# Antibody variants against ribosomal protein bL12

Target, large ribosomal subunit protein bL12: MADLKQFAEQLVNLTVKEVNELATILKDEYGIEPAAAAVVVAAGGGDGAAEEAQTEFTVVLKDAGASKLAVVKLVKELTGLGLKEAKDVVDGAPSNVKEGVSKEEAEGLKKSLEEAGATVELK

Starting antibody Fv: VH: QVQLVQSGAEVKKPGASVKVSCKASGYTFIDYYMHWVRQAPGQGLEWMGYIDPETGTTKYNEKFKGKATMTSDTSASTAYMELSSLRSDDTAVYYCARESLDIGALDYWGQGTTVTVSS VL: DIVMTQSPSTLSASVGDRVTITCKASQSINDDLAWYQQKPGKAPKLLISDANKLQSGVPSRFSGSGSGTEFTLTISSLQPDDFATYFCQQNETDVSTFGQGTKLEIK

Here is the predicted structure of the unmutated complex.
């Protein structure tokens, strides 16, 4: 059995880079993650969250925000609609901008719209 | 009053390039898309594409990809269209036209620029 | 691309006549259709947007109707100033297209 004091000294002498590499090894090989993220899950006991694989998402524009014209132009680009038709989608918020897309695509679209000032929800 | 004033007529030889300008006045240039429309002699109107002067974003009719390049200079309130590798069938009148968000149509047009390509 | 087909290609009529010009889309464009008038040597002029919305300064003898795939432009009583070529245009999609035009000639 290793001396815990010796182990403690080895641990405190690690560089920040070495600590980060150790955290990655612990996560990847032993399933151990940083306490801040795990505290919420661990406080609930076991893994209580049921994972249901959702493969298709709808990007919902909830509100255009202060920069409505920028959002209209982006919606036009994302949907292939004419300019006035894209304006009608934005004016009709809450409205669907795109349906049946992957999680990665939906998150990218959400980010782009939020950067233009919109409020966006994925369903 | 909204006005679009285009550059003057051009005569070019095959293989040359031409750059047509469209100077806008009487409105906020970056708030409106600028379209380009071609009309060959005795023919109808042919949509070429548009530019958003605010962002530089363009959309081209596939027929004109590689032929036409649309740009703008916001400090000069001017849109440009360059045609490359000119051929005799590029002979036409070229119009700029403004699209407004509220109307969804081309509400103001330039006077047209005649480009003639002859050997 | 959405194909816009106008008929007739040429129309002969007299002052005072009622005329109609038809524009057909290859797929539904809802009401996203504009009508333009062009006289020789001049730029086109917007007459109607959204199939039936008359633009400011356009005489009330002009009217538009239709939705989906079939649209009409009507001039209720032709005036001498109305002899021109008329074009329809769809803007339902980001790739816009014009009809081939209808030339309205004096009989």
């Amino acid at each position: 059995m290793a001396d815990l004091k010796q182990f403690a000294e080895q641990l405190v002498n690690l560089t920040v880079k070495e600590v980060n590499e150790l955290a990655t090894i612990l996560k990847d090989e032993y399933g151990i993650e940083p306490a801040a993220a795990a505290v919420v899950v661990a406080a609930g006991g076991g893994d209580g969250a049921a994972e249901e694989a959702q493969t298709e998402f709808t990007v919902v524009l909830k509100d255009a925000g202060a920069s409505k014209l920028a959002v209209v132009k982006l919606v036009k680009e994302l949907t292939g609609l004419g300019l006035k038709e894209a304006k009608d989608v934005v004016d009709g918020a809450p409205s669907n901008v795109k349906e049946g897309v992957s999680k990665e695509e939906a998150e990218g679209l959400k980010k782009s719209l939020e950067e233009a000032g919109a409020t966006v929800e994925l369903k | 009053q909204v006005q679009l004033v285009q550059s003057g007529a051009e005569v070019k030889k095959p293989g040359a390039s031409v750059k047509v300008s469209c100077k806008a006045s009487g409105y906020t240039f970056i708030d409106y898309y600028m379209h380009w429309v071609r009309q060959a002699p005795g023919q109808g109107l042919e949509w070429m594409g548009y530019i958003d002067p605010e962002t530089g974003t363009t959309k081209y009719n596939e027929k004109f990809k590689g032929k036409a390049t649309m740009t703008s200079d916001t400090s000069a309130s001017t849109a440009y269209m360059e045609l490359s590798s000119l051929r005799s069938d590029d002979t036409a009148v070229y119009y700029c036209a403004r699209e407004s968000l509220d109307i969804g149509a081309l509400d103001y047009w330039g006077q047209g620029t005649t480009v003639t390509v002859s050997s | 691309d959405i194909v816009m087909t106008q008929s007739p290609s040429t129309l002969s009529a007299s002052v005072g006549d009622r005329v109609t010009i038809t524009c057909k889309a290859s797929q539904s464009i809802n009401d996203d259709l504009a009508w333009y008038q062009q006289k020789p040597g001049k730029a086109p002029k917007l007459l109607i947007s959204d199939a039936n919305k008359l633009q400011s300064g356009v005489p009330s003898r002009f009217s538009g109707s239709g939705s989906g795939t079939e649209f009409t432009l009507t001039i209720s009583s032709l005036q001498p100033d109305d002899f021109a070529t008329y074009f329809c245009q769809q803007n339902e999609t980001d790739v816009s297209t014009f009809g081939q035009g209808t030339k309205l000639e004096i009989k």

All structures and changes in binding are computed, and none has been confirmed by measurement.

## 1. H:Tyr33 and H:Glu99

With alanine in place of H:Tyr33 and leucine in place of H:Glu99, predicted binding is worse than that of the template, the best design so far. (H: and L: mark the sequentially numbered heavy and light chains; target residues have no prefix.)

In the starting design, H:Tyr33 lies against Lys73, Lys76 and Leu83, and H:Glu99 also meets Leu83. The variant cannot be placed reliably on the target. Losing the broad ring plausibly matters, but either swap could be responsible.

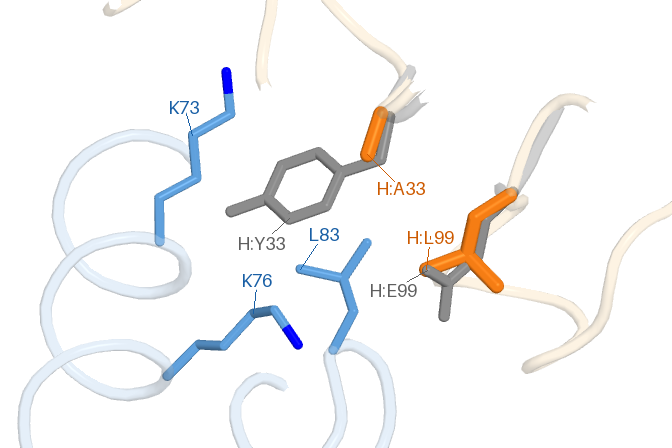
Alanine at H:33 and leucine at H:99 are overlaid on the template's pose near Lys73, Lys76 and Leu83, with old side chains gray, new ones orange and target residues blue. Each close-up shows one of several predicted models, with close polar atoms joined by dashes; the text follows the consensus of the predictions, so the two can differ.

## 2. L:Asn91 and L:Asp94

With threonine in place of L:Asn91 and serine in place of L:Asp94, modelled affinity is higher than the template's. This variant becomes the template.

Serine trades aspartate's salt bridge to Lys76 for a hydrogen bond, keeps the packing and backbone bond with Gly80, and adds a hydrogen bond to the Leu81 backbone. A small hydroxyl side chain seems suited to this target loop, although L:Thr91, which only grazes Gly82, may contribute. Elsewhere, H:Tyr33 and H:Tyr50 gain hydrogen bonds to Glu77, and the H:Ile30 backbone gains one to Lys73.

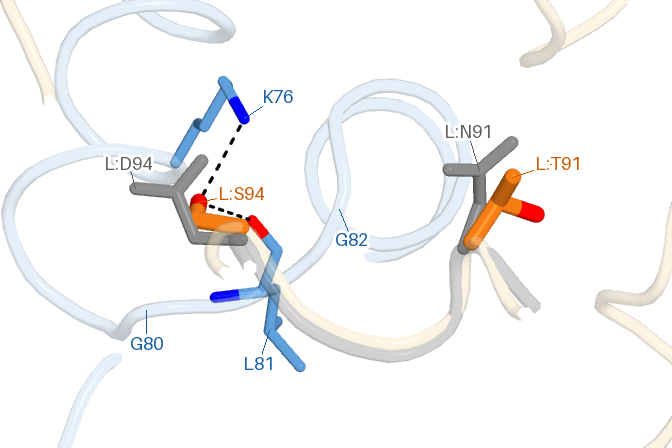
Serine at L:94 and threonine at L:91 appear with Lys76, Gly80, Leu81 and Gly82.

## 3. H:Ile30 and H:Leu101

For predicted binding, glutamate in place of H:Ile30 with arginine in place of H:Leu101 is strongly detrimental.

In the template, H:Ile30 bonds to Lys73 through its backbone, while H:Leu101 rests against Leu83 and Lys87. Arginine might be repelled by Lys87, but with no dependable pose this remains conjecture.

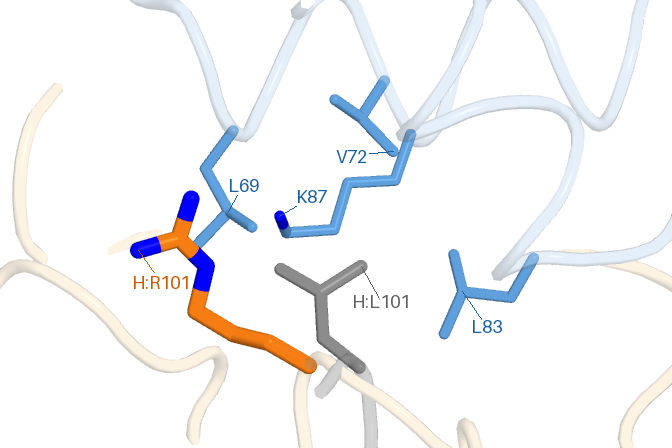
Arginine at H:101 appears with Leu69, Val72, Leu83 and Lys87.

## 4. H:Leu101 and H:Asp102

Applied to the template, asparagine in place of H:Leu101 and glutamine in place of H:Asp102 are expected to disfavor binding.

The swaps remove a hydrophobic contact with Leu83 and Lys87, and a negative charge at the fringe of Lys84 and Lys87. Either loss could matter, and the new contacts are uncertain.

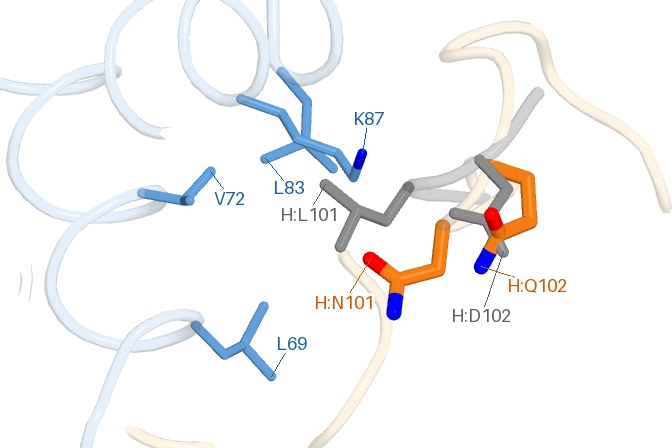
Asparagine at H:101 and glutamine at H:102 are overlaid on the template's pose near Leu69, Val72, Leu83 and Lys87.

## 5. L:Glu92

One change is made: lysine in place of L:Glu92. The predicted outcome for binding is a large improvement, and the swap enters the template.

The glutamate sits close to the target's Glu85, pairing like charges. Lysine instead lies along Glu85 and preserves the backbone hydrogen bond with Gly82, so relief of repulsion is the likely explanation. L:Asn30 also gains a hydrogen bond to Glu85, and L:Asp31 and L:Asp32 form salt bridges with Lys84. H:Leu101 loses its packing against Leu83 and Lys87, which therefore appears dispensable here.

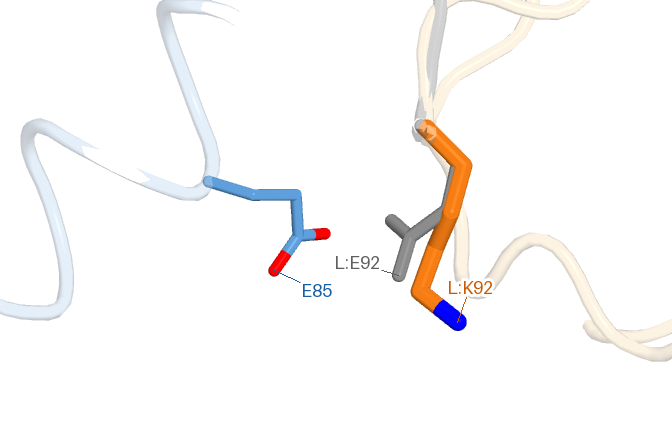
Lysine at L:92 appears with Glu85, with the previous binder overlaid on the new pose.

## 6. H:Tyr50 and L:Asp50

With leucine in place of H:Tyr50 and asparagine in place of L:Asp50, computed binding is far worse than the template's.

The tyrosine lies against Lys76 and Glu77 and hydrogen-bonds to the latter, while the aspartate forms a salt bridge with Lys84. Neither replacement holds a lasting contact, and the binder shifts, costing H:Asp52 its packing against Lys73. Two separate anchors seem to fail together.

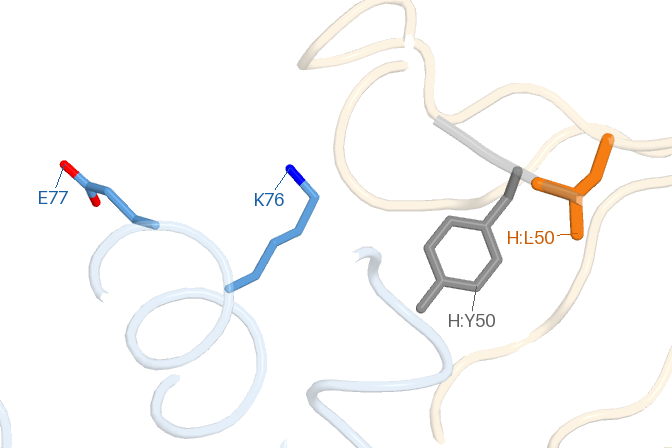
Leucine at H:50 appears with Lys76 and Glu77.

## 7. L:Asn30 and L:Thr93

With phenylalanine in place of L:Asn30 and isoleucine in place of L:Thr93, predicted affinity is much lower than the template's.

Phenylalanine cannot reproduce asparagine's hydrogen bond to Glu85. Isoleucine adds nonpolar bulk where threonine skims the loop from Gly80 to Gly82. Both may suit these polar surroundings poorly, though no trustworthy pose emerges to show it.

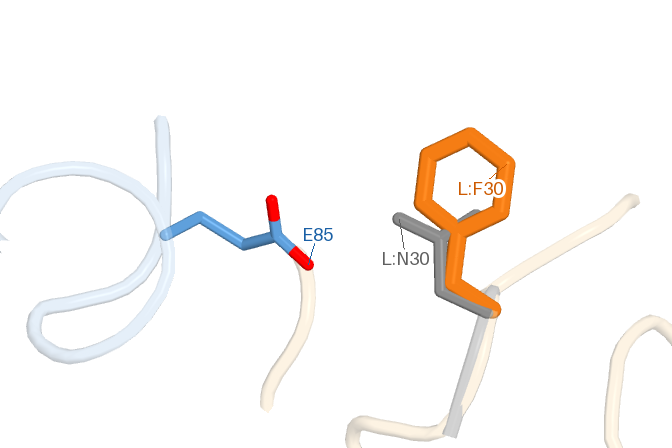
Phenylalanine at L:30 is overlaid on the template's pose near Glu85.

## 8. H:Asp31 and L:Ser94

For modelled binding, glutamate in place of H:Asp31 with leucine in place of L:Ser94 is highly detrimental.

Leucine touches Lys76, Glu77 and Gly80 and keeps the backbone bond to Gly80, but loses serine's hydrogen bonds to Lys76 and Leu81. The salt bridges from L:Asp31 and L:Asp32 to Lys84 also disappear. Nonpolar packing seems a poor substitute for these bonds, although the swap at H:31, peripheral before and after, cannot be excluded.

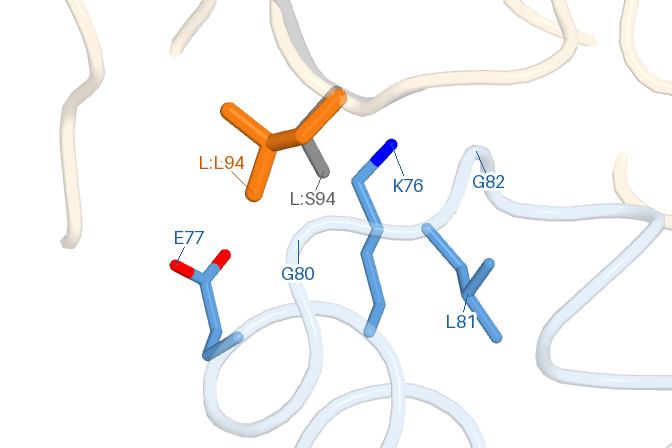
Leucine at L:94 appears with Lys76, Glu77, Gly80, Leu81 and Gly82.

## 9. H:Tyr50 and L:Asp31

Applied to the template, phenylalanine in place of H:Tyr50 and glutamine in place of L:Asp31 disfavor predicted binding.

Phenylalanine still meets Lys76 but lacks the hydroxyl and loses Glu77, as does H:Tyr33. Neutral glutamine gives up the salt bridge to Lys84, and L:Asp32 loses its own. The decline plausibly reflects polar contacts lost on both chains.

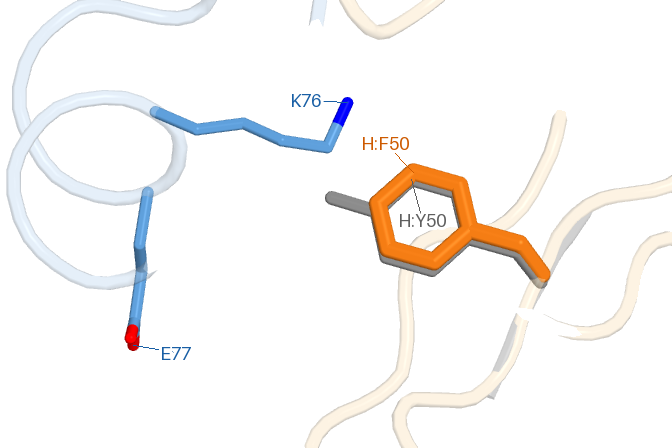
Phenylalanine at H:50 appears with Lys76 and Glu77.

## 10. L:Asp50 and L:Ser94

Two changes are made: glutamate in place of L:Asp50 and glutamine in place of L:Ser94. Computed binding is essentially unchanged, and the template stays.

Glutamate preserves the packing and salt bridge with Lys84. Glutamine keeps the Gly80 contacts and replaces serine's other hydrogen bonds with bonds to Glu77 and the Lys76 backbone. Both positions appear to accept a longer side chain of similar chemistry.

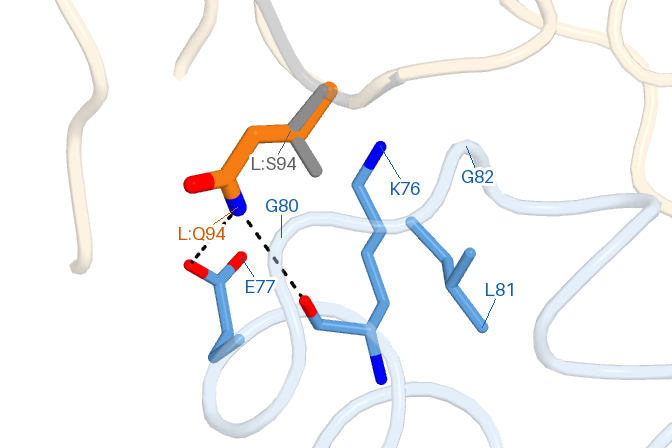
Glutamine at L:94 appears with Lys76, Glu77, Gly80, Leu81 and Gly82.

## 11. H:Ser100

With methionine in place of H:Ser100, binding is predicted to be worse than the template's.

Both residues only brush Leu83, so the contacts do not explain the decline.

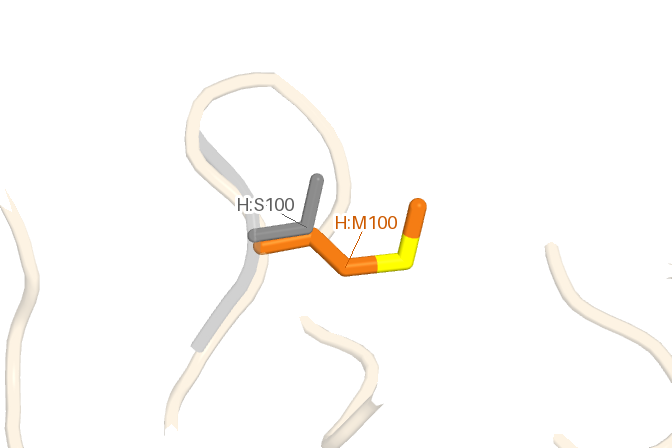
Methionine at H:100 is shown, with no target residue close enough to draw.

## 12. H:Ile30

With phenylalanine in place of H:Ile30, expected affinity is about the same as the template's, and the swap is not kept.

Isoleucine makes only marginal contact with Lys73 in this comparison, while phenylalanine bonds to it through the backbone. Such a bond needs no particular side chain, which may explain the tolerance.

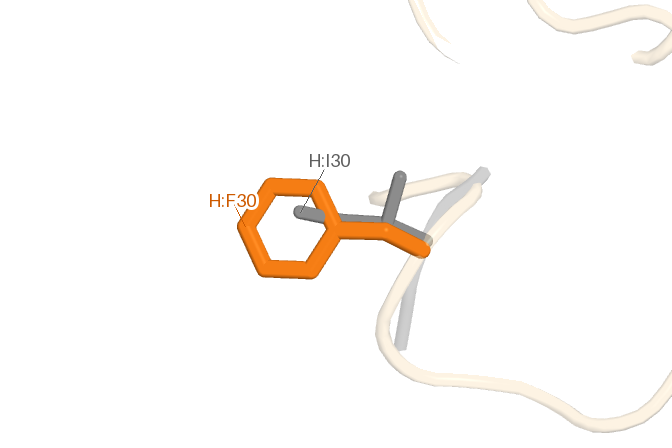
Phenylalanine at H:30 is shown, with no target residue close enough to draw.

## 13. H:Ile103 and L:Thr91

For predicted binding, threonine in place of H:Ile103 with valine in place of L:Thr91 is beneficial. Both swaps enter the template.

Before and after, H:103 scarcely reaches Lys84 and L:91 only grazes Gly82. The contacts leave the gain unexplained, and neither swap can be credited alone.

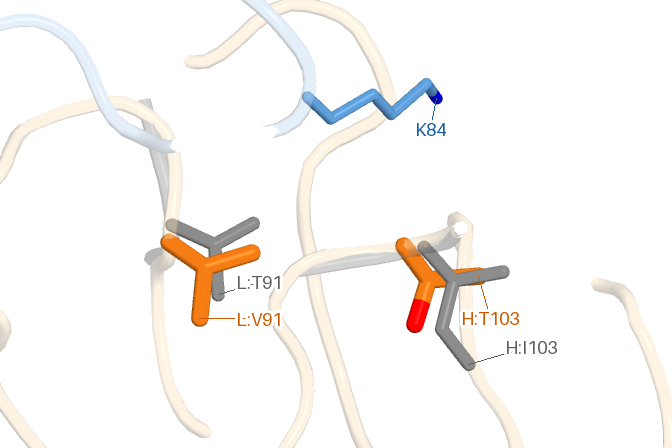
Threonine at H:103 and valine at L:91 appear with Lys84.

## 14. H:Tyr50 and H:Glu99

Applied to the template, arginine in place of H:Tyr50 and aspartate in place of H:Glu99 strongly disfavor modelled binding.

The variant's placement is unresolved. Arginine would replace the ring that meets Lys76 and Glu77 with a positive charge beside that lysine, and the shorter aspartate may fail to reach Leu83.

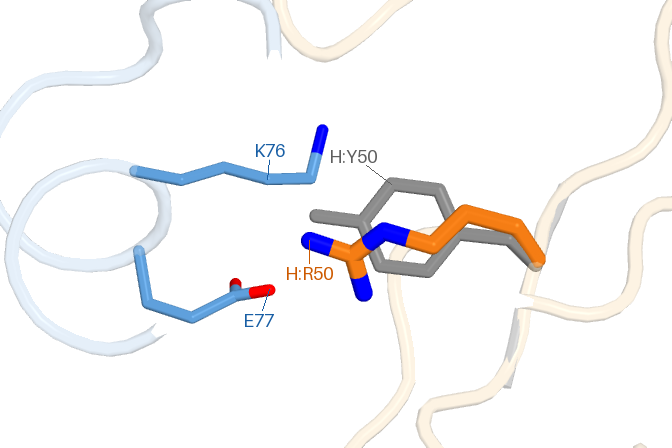
Arginine at H:50 is overlaid on the template's pose near Lys76 and Glu77.

## 15. H:Tyr33 and H:Glu99

The binder receives histidine in place of H:Tyr33 and phenylalanine in place of H:Glu99. The predicted outcome for binding is a steep decline.

Histidine probably cannot span Lys73, Lys76 and Leu83 while bonding to Glu77 as tyrosine does, and phenylalanine may crowd Leu83. No reliable pose is available to test either idea.

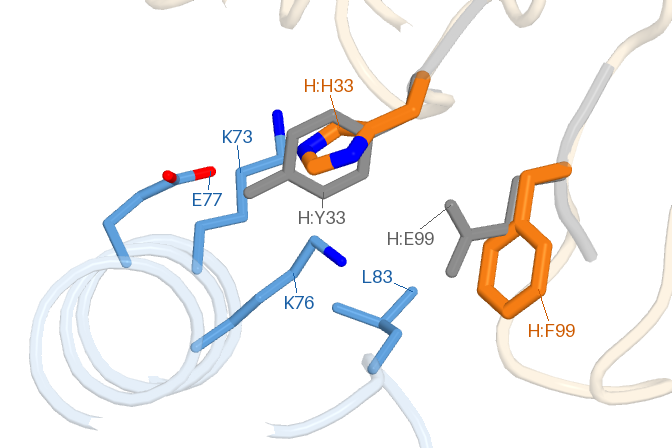
Histidine at H:33 and phenylalanine at H:99 are overlaid on the template's pose near Lys73, Lys76, Glu77 and Leu83.

## 16. H:Thr57 and H:Ser100

With glycine in place of H:Thr57 and proline in place of H:Ser100, computed binding is far worse than the template's.

Glycine loses threonine's packing against Glu77, while proline, like serine, hardly meets Leu83. H:Asp31 also loses its contacts with Leu69 and Lys73, and H:Tyr33 its bond to Glu77. Since glycine loosens a backbone and proline constrains it, altered loop shapes could underlie these wider losses.

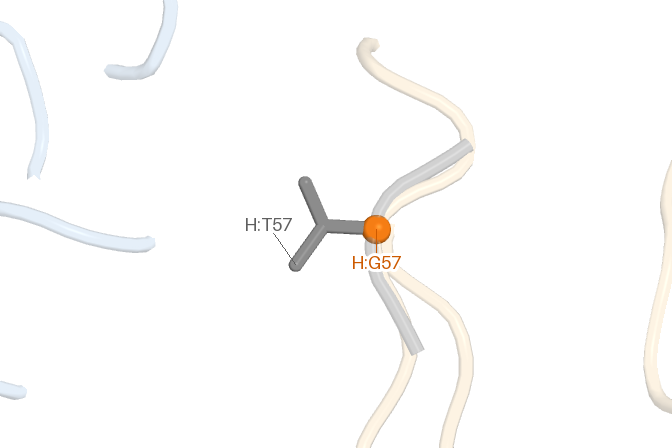
Glycine at H:57 is shown with the template overlaid on the new pose and no target residue close enough to draw.

## 17. H:Glu54 and L:Asp50

With tyrosine in place of H:Glu54 and glutamine in place of L:Asp50, predicted affinity is much lower than the template's.

Each swap removes an acid from a salt bridge, H:Glu54 with Lys73 and L:Asp50 with Lys84. Lost charge pairing is a likely cause, although the variant's own contacts cannot be established.

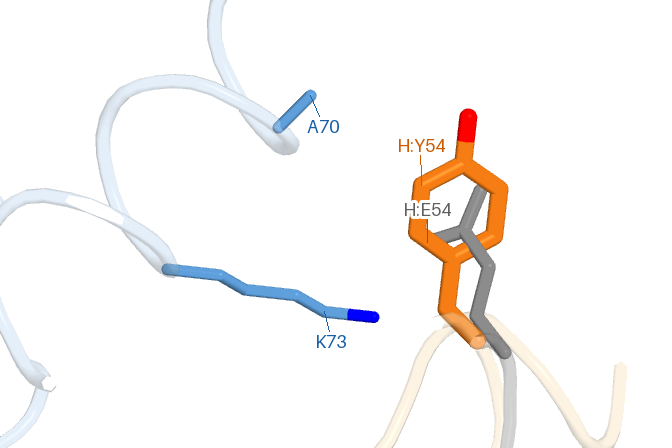
Tyrosine at H:54 is overlaid on the template's pose near Ala70 and Lys73.

## What the predictions favor

The best design overall is variant 13: VH: QVQLVQSGAEVKKPGASVKVSCKASGYTFIDYYMHWVRQAPGQGLEWMGYIDPETGTTKYNEKFKGKATMTSDTSASTAYMELSSLRSDDTAVYYCARESLDTGALDYWGQGTTVTVSS VL: DIVMTQSPSTLSASVGDRVTITCKASQSINDDLAWYQQKPGKAPKLLISDANKLQSGVPSRFSGSGSGTEFTLTISSLQPDDFATYFCQQVKTSVSTFGQGTKLEIK

It carries H:Thr103, L:Val91, L:Lys92 and L:Ser94, and is predicted to bind far better than the start.

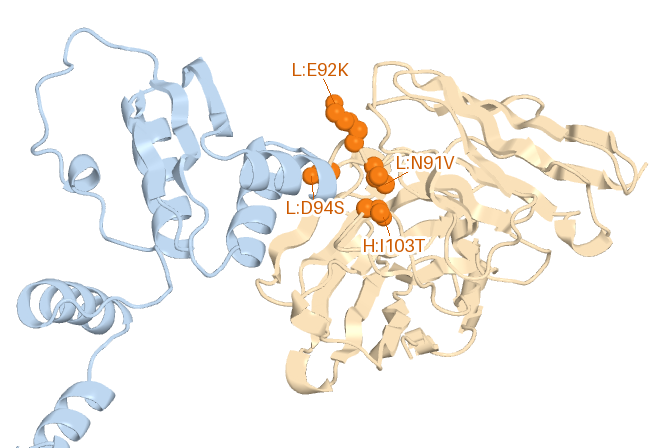
The whole final complex shows the target in pale blue, the binder in pale orange and side chains that differ from the start as orange spheres.

The predictions favor acids facing the target's helical lysines: H:Asp52 and H:Glu54 at Lys73, and L:Asp31, L:Asp32 and either acid at L:50 around Lys84. Beside Glu85 they favor lysine over glutamate at L:92, the only gain traced to a single swap.

They also favor tyrosines at H:33 and H:50, which combine packing along lysines with hydrogen bonds to Glu77, and a neutral hydrogen-bonding residue, serine or glutamine, at L:94. H:Glu99 against Leu83, H:Thr57 against Glu77 and L:Asn30 at Glu85 appear worth keeping, as does the pair H:Thr103 and L:Val91.

Mostly on the evidence of paired swaps, the predictions argue against neutralizing the salt-bridging acids at Lys73 and Lys84, replacing either tyrosine, or putting hydrophobic side chains at L:30 or L:94. They likewise disfavor arginine or asparagine at H:101, and methionine or proline at H:100.